# Mutating a minibinder against a HAD family hydrolase

Target, a HAD family hydrolase from Alphaproteobacteria: MKPLLICDCDEVLMTFAGPFAEHLDEMHGLELKLESFALAGNIRRKSDGEPVPQSALRGLLGDFFSRGMHRQVPAPGAPEALASLKADFDIVILTNIEDEYRDGRREQLRRHGMTYEVFCNSGPKGPALSRLLADHGRPPAVFVDDLPPHHQSVSEVEPQVHRIHMVADPTLRSLIPAAKAAHARIDDWPSASTYLSRLVAEKTLADGGAVRR

Starting minibinder, 94 residues: MTKEEKLRKLLEQNRRGLEAAKEIIEEGDEDDVRFQLLMLKIMNEQIYDIDPGARNANEKIDEILDYVEDGDKEGAKEAVEEALEEAEEELRRR

Co-folded model of the target and the binder:
Amino acid sequence: MKPLLICDCDEVLMTFAGPFAEHLDEMHGLELKLESFALAGNIRRKSDGEPVPQSALRGLLGDFFSRGMHRQVPAPGAPEALASLKADFDIVILTNIEDEYRDGRREQLRRHGMTYEVFCNSGPKGPALSRLLADHGRPPAVFVDDLPPHHQSVSEVEPQVHRIHMVADPTLRSLIPAAKAAHARIDDWPSASTYLSRLVAEKTLADGGAVRR
Amino acid sequence: MTKEEKLRKLLEQNRRGLEAAKEIIEEGDEDDVRFQLLMLKIMNEQIYDIDPGARNANEKIDEILDYVEDGDKEGAKEAVEEALEEAEEELRRR
């Protein structure tokens, strides 16, 4: 059974923080301060410097995903790496966007040569990943994501899934500590592709979180 | 970045994250709350790694999680307020 590669999109396959900051500035007069890996509390009105309430964040993200995705470009080497990895992995995208943006995300990725099935999620990714494993016959699996809470969530629900913490945006790498719940921190796709090929060649991937026997 | 500078930045992020958690508990769904609380636990581990004398705030985060899972929004809000007061006090000591 081919192992399953489960990839995040934003800040893994496609740029996000820069494009989102441009969108906020141009469309809403807001400033995103890239001081941490969190969005909450880091968006301010340019007019008076006051933080945007957390209740507005979901709407701002939705607005970006509905009309701002064109600002995003692929992370360097990502399309080529995934194309090469298809020989050894079944590849799916697990992205925290609402279902209504799934088709737009699929089309965005298609335009950049990344034609893979897209699964939407909200909140921690552990439960969604567990469902993906069950639906794919529980193969050996690898999870790639830039946000440490997702690695923690996956480790709690499917501890056998191999976890790679990736921060593809060079400007964020020093701001985001290595996820303690990840097995490796690898920030670029050429390096990640080599690492993943080695895992397959050495047959070191565990059964992808088989239910207790 | 110096050890003290890194610690101060983490403490500021922790305080901002707790303010956001308070808002999310009021308005957000449980998935949003759980994600935010997981983020705070990770930040607290980083703070503790730098300064083992710092308060172990993850016990408080687990308390908040318990209230959220029980559907006790009032208890969750009160526990977040307690955590915020402690975070602000820690920042003042720096």

The binder's helix 1 lay against the target's Glu35, Ser36 and Gln54. Its helix 2 crossed a largely nonpolar surface formed by the target's Phe37, Gly123, Pro124, Pro148 and Pro149, with salt bridges to target Arg58 and Lys180 near either end. All structures and binding outcomes here were computed, not measured.

Each step mutated the running best, initially the starting design, and was compared with it. All mutations were in the binder.

## Step 1: A20K, E30V

The thing to know about A20K with E30V is that it weakened the predicted interaction. In helix 1, Ala20 had rested against target Gln54, whereas Lys20 hydrogen-bonded to it. Position 30 in helix 2 had no steady contact either way. The binder shifted, perhaps to accommodate the longer lysine, and its Phe35 left target Pro124. The pair was dropped.

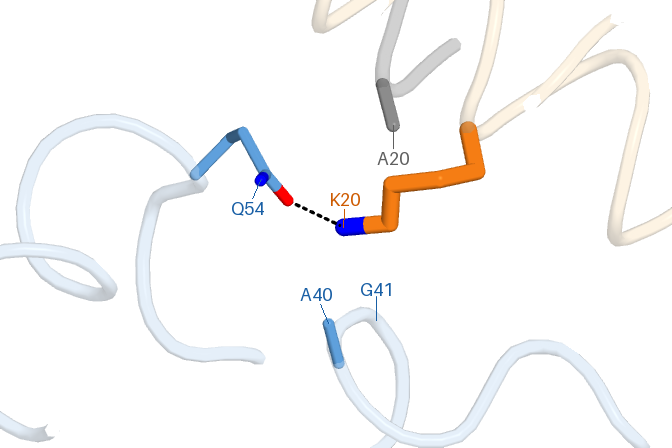
A20K beside target Ala40, Gly41 and Gln54, with the old side chain gray, the new one orange and target residues blue. In every panel, a dashed line is a polar contact in that particular model; some don't hold up in repeat predictions, and the text doesn't count them.

## Step 2: D31H, Q36S, M39N

Variant D31H/Q36S/M39N, modelled against the target, showed a loss in affinity and was discarded. In helix 2, Met39 had touched target Phe37, Ala38 and Pro149, but the shorter, polar Asn39 reached only Phe37. That reduced coverage was a plausible cause, since positions 31 and 36 had only grazed the target.

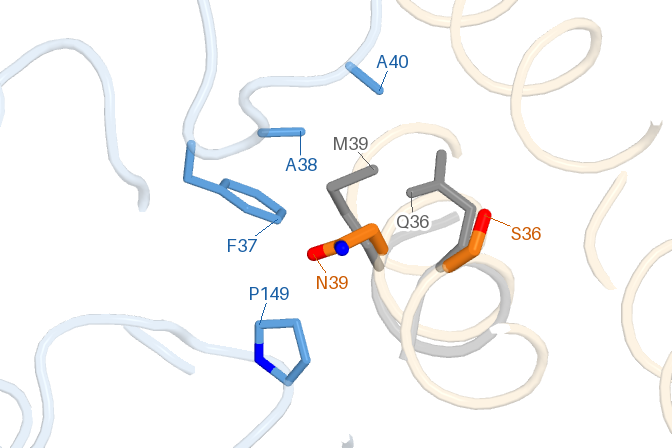
M39N and Q36S near target Phe37, Ala38, Ala40 and Pro149.

## Step 3: R16L, D49T

Once R16L and D49T were in place, the binder was predicted to bind about as before. In helix 1, Leu16 traded arginine's hydrogen bond to target Asn42 for packing against Gly41, and removed a positive charge near target Arg44. In helix 2, Thr49 gave up the salt bridge to target Lys180. Relief of repulsion may have offset the lost bonds. The starting design remained the running best.

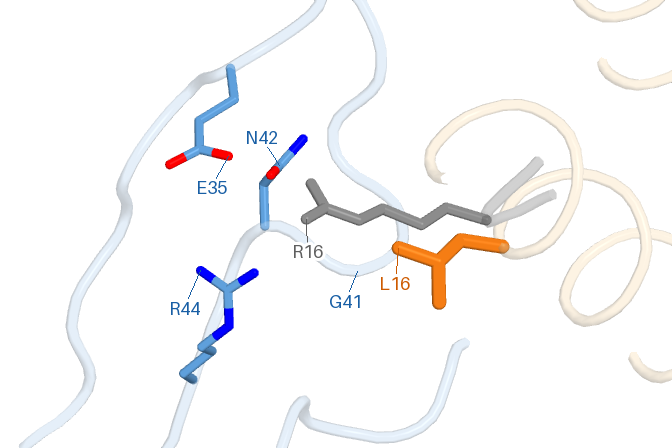
R16L near target Gly41, Asn42 and Arg44.

## Step 4: F35L, M39E, I42A

The effect of F35L, M39E and I42A on predicted binding was positive, and this helix 2 variant became the running best. Leu35 kept phenylalanine's contacts with target Gly123, Pro124, Pro149 and His150. Glu39 still lay against target Phe37 and Pro149, though no longer Ala38. Ala42 touched target Phe37, where isoleucine had touched Pro148 and Pro149. Smaller side chains at 35 and 42 may have let the helix settle better, but no mutation was tested alone.

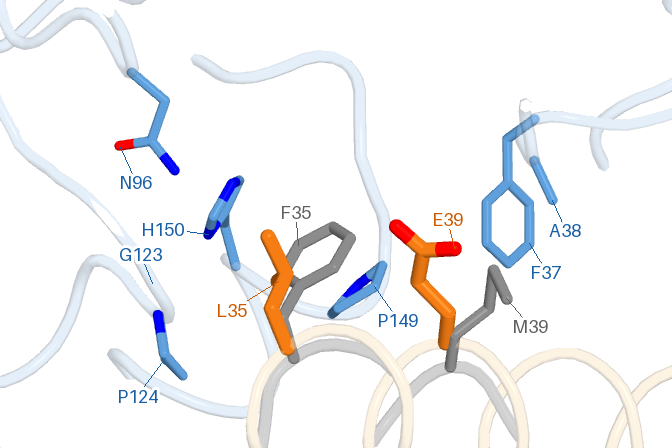
F35L and M39E among target Phe37, Gly123, Pro124, Pro149 and His150.

## Step 5: E27L, L35S

The main point about E27L with L35S is that it greatly weakened the predicted interaction, and it was rejected. The binder could not be placed reliably, leaving the new contacts unknown. Previously, loop residue Glu27 had touched target Ser55, and Leu35 had sat against target Pro124 and Pro149. A small, polar serine probably covered those rings poorly.

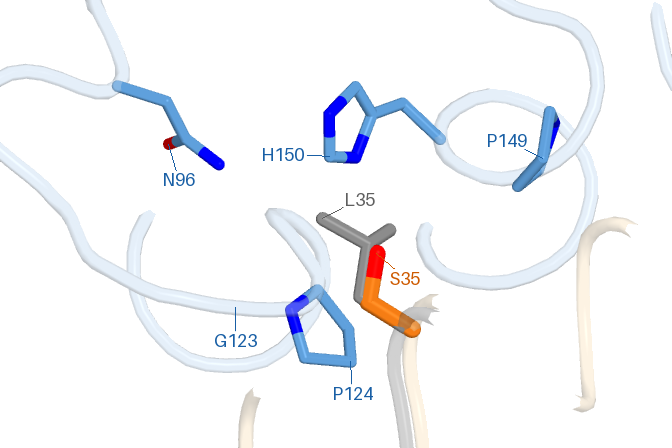
L35S with target Gly123, Pro124, Pro149 and His150.

## Step 6: D29Y, R34M

Variant D29Y/R34M came out with a loss in predicted affinity and was not kept. In the binder's loop, Tyr29 lay against target Arg58 but could not replace aspartate's salt bridge to it. In helix 2, Met34 touched target Pro124 as arginine had. The lost charge pair seemed the likelier cause, although binder Glu45 gained one with target Lys180.

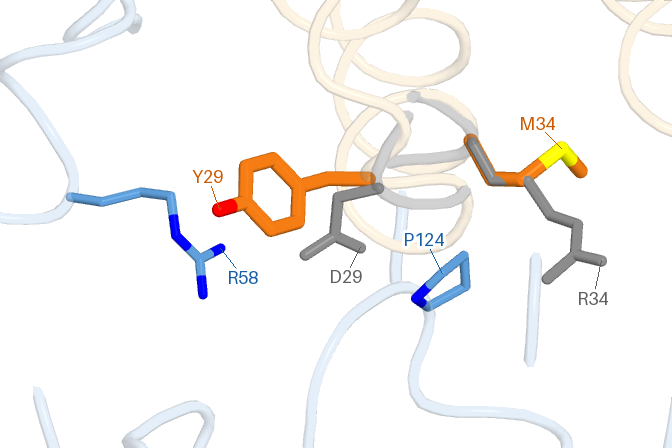
R34M and D29Y beside target Pro124 and Arg58.

## Step 7: K9F, Q13F

With K9F and Q13F in helix 1, the binder was expected to bind far more loosely, so the running best stood. Lys9 had formed a salt bridge with target Glu35, while Gln13 had brushed target Ser36 and Asn42. Two aromatic rings may have suited this polar loop badly, but no trustworthy arrangement of the complex emerged to show it.

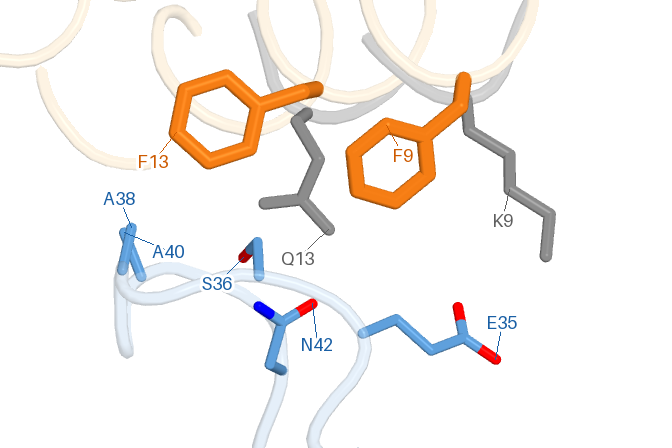
Q13F and K9F with target Glu35, Ser36 and Asn42.

## Step 8: K9Q, E23G, D49Q

The computed effect of K9Q, E23G and D49Q on binding was strongly negative, and all were dropped. The glutamines lost the salt bridges to target Glu35 and Lys180. In helix 1, Gly23 lost glutamate's packing against target Gln54 and its hydrogen bond to that residue's backbone. Glycine also tends to destabilize helices. Since replacing Asp49 was tolerated in step 3, the other two mutations were the stronger suspects.

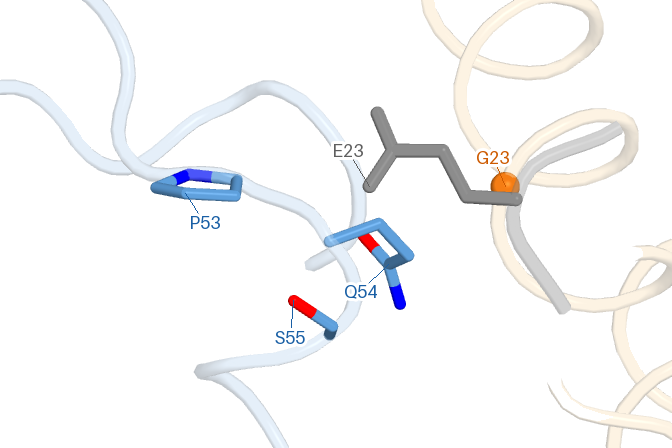
E23G beside target Pro53, Gln54 and Ser55.

## Step 9: Q13Y, R16T, M43W

The thing to note about Q13Y, R16T and M43W is that together they sharply weakened the predicted interaction. Tyr13 hydrogen-bonded to the backbone of target Glu35. In helix 2, Trp43 pressed against target Ser36, Phe37 and Pro177, where methionine had made only glancing contact. However, Thr16 lost the hydrogen bond to target Asn42, and binder Ala42 left target Phe37, possibly crowded out by the tryptophan. None was carried forward.

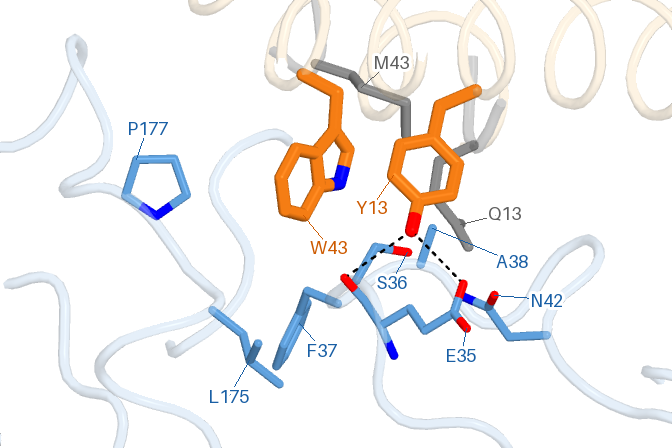
Q13Y and M43W near target Glu35, Ser36, Phe37 and Pro177.

## Step 10: G17I, A20Y

Variant G17I/A20Y, modelled against the target, lost affinity and was set aside. Position 17 in helix 1 made no lasting contact before or after. Tyr20 reached target Ser55 as well as Gln54, but binder Glu23 lost its hold on Gln54, and binder Arg16 its bond to target Asn42. As in step 1, a large residue at 20 appeared to disturb other contacts.

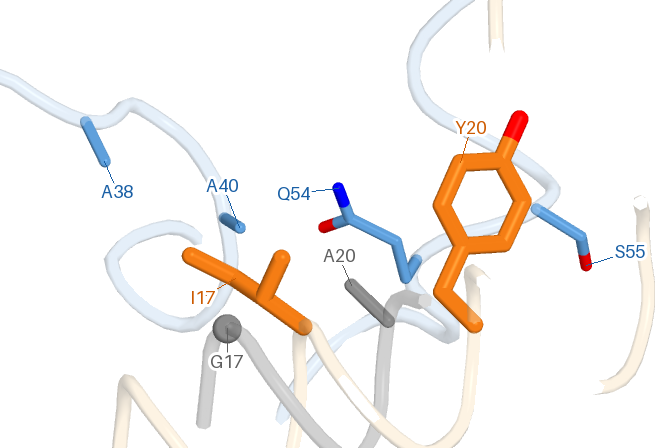
A20Y and G17I near target Ala38, Ala40, Gln54 and Ser55.

## Step 11: L35I, E39Y

Once L35I and E39Y were introduced, the binder was predicted to bind much more loosely, and neither was kept. Ile35 retained leucine's partners, while Tyr39 added target Ala38 and Leu147 to Phe37 and Pro149. The contacts did not explain the loss.

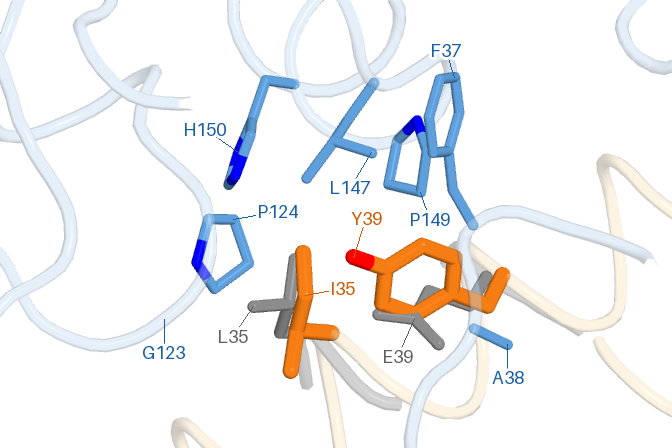
L35I and E39Y among target Phe37, Pro124, Leu147 and Pro149.

## Step 12: E27P, E39K

The effect of E27P and E39K on predicted binding was severely negative, and the pair was discarded. Glu27 had touched target Ser55, and Glu39 target Phe37 and Pro149, but the variant had no dependable placement. Proline may have distorted the binder's loop, or the reversed charge at 39 may have been unwelcome.

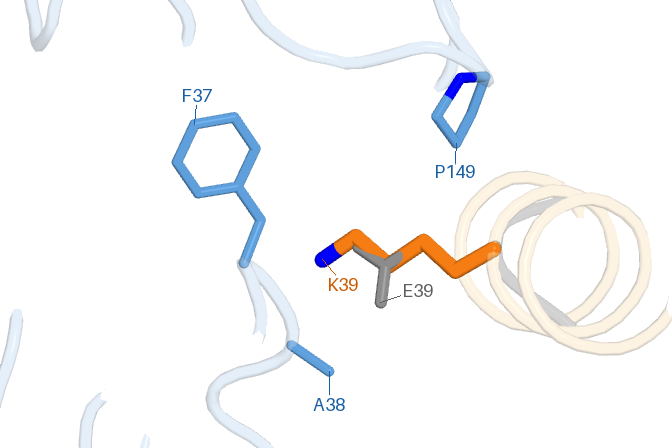
E39K with target Phe37, Ala38 and Pro149.

## Step 13: Q13H, A42N

What mattered about Q13H with A42N was that it weakened the computed interaction, leaving the running best unchanged. His13 settled against target Ser36 and Phe37, while binder Lys9 lost its salt bridge to target Glu35. Asn42 gave up alanine's contact with Phe37 and only skimmed target Pro148 and Lys180. Its polar amide was perhaps a poor match for that mostly nonpolar patch.

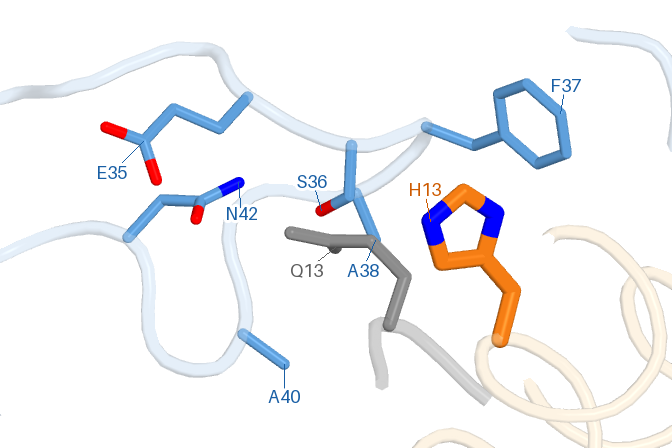
Q13H beside target Glu35, Ser36 and Phe37.

## Step 14: Q36N, L38F

Variant Q36N/L38F showed a large gain in predicted affinity and became the running best. In helix 2, Phe38 kept leucine's contacts with target Pro124, Pro149 and Ser153 and extended to Gln152 and Glu156. Position 36 stayed marginal, brushing target Gln54 instead of Ala40. The broader ring at 38 was the likelier contributor, though it was not tested alone.

Elsewhere, binder Lys41 gained a salt bridge to target Glu156, and binder Gln13 a hydrogen bond to the backbone of target Glu35. The binder's Lys9 salt bridge and Arg16 hydrogen bond disappeared, suggesting that neither was essential.

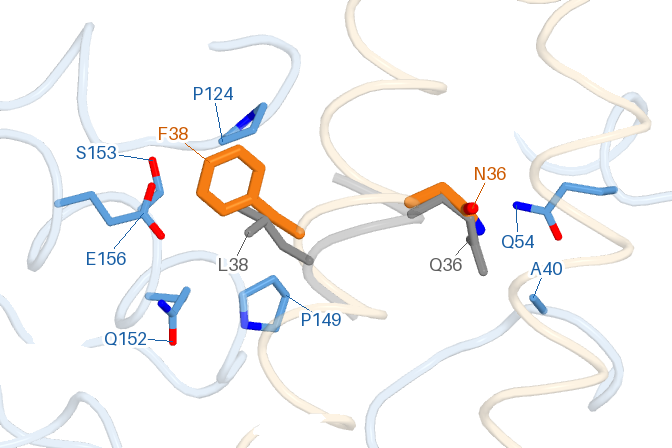
L38F and Q36N with target Gln54, Pro124, Pro149, Gln152, Ser153 and Glu156.

## Step 15: Q13L, A42M, L84E

Once it carried Q13L, A42M and L84E, the binder was predicted to bind far more loosely, and the set was rejected. Leu13 lost the hydrogen bond to the backbone of target Glu35. Ala42 had by now been resting on target Pro148 and Pro149, whereas Met42 met Phe37, Pro148 and Pro177, and the binder shifted, possibly to make room. Position 84 in helix 4 had no steady target contact, though a charge there could have unsettled the fold.

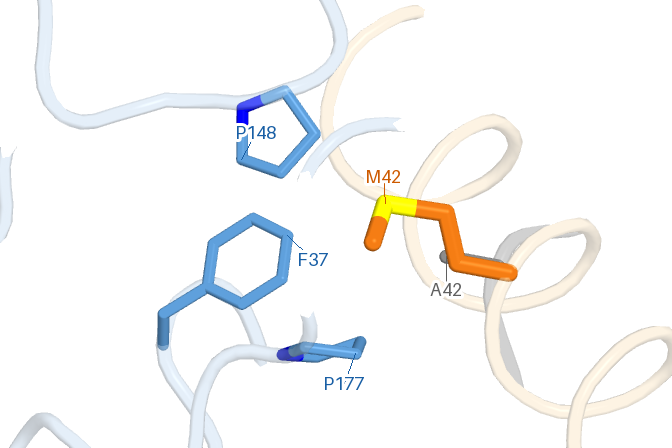
A42M near target Phe37, Pro148 and Pro177, with the old binder laid onto the new pose.

## The best design and what the target wanted

The best design came from step 14 and carried F35L, Q36N, L38F, M39E and I42A. It was predicted to bind far better than the start, with a confidently modelled interface.

Final sequence: MTKEEKLRKLLEQNRRGLEAAKEIIEEGDEDDVRLNLFELKAMNEQIYDIDPGARNANEKIDEILDYVEDGDKEGAKEAVEEALEEAEEELRRR

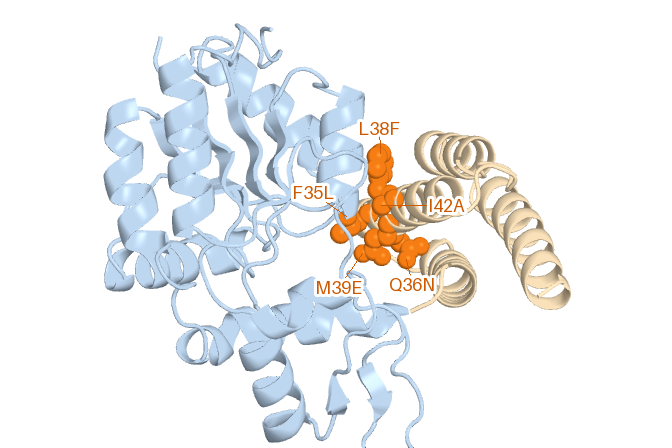
The whole final complex, with the target pale blue, the binder pale orange and side chains that differ from the start as orange spheres.

The predictions favored a binder whose helix 2 fitted closely over the target's prolines and Phe37, with leucine at 35, an aromatic ring at 38, glutamate at 39 and a small alanine at 42. On helix 1, they favored glutamine at 13 and glutamate at 23 for hydrogen bonds to the target backbone, with a small residue at 20. Complementary charges lined the edge: binder Asp29 and Asp32 paired with target Arg58, binder Lys41 with target Glu156, and the seemingly more dispensable binder Asp49 with target Lys180.

The predictions disfavored variants with larger residues at 20 or 42, aromatic or nonpolar replacements at 13, glycine at 23, tyrosine at 29, serine or isoleucine at 35, or asparagine, tyrosine or lysine at 39. Because mutations always came in groups, each preference remained an inference. Overall, they appeared to favor side chains sized to their patch of the target over those that merely added contacts.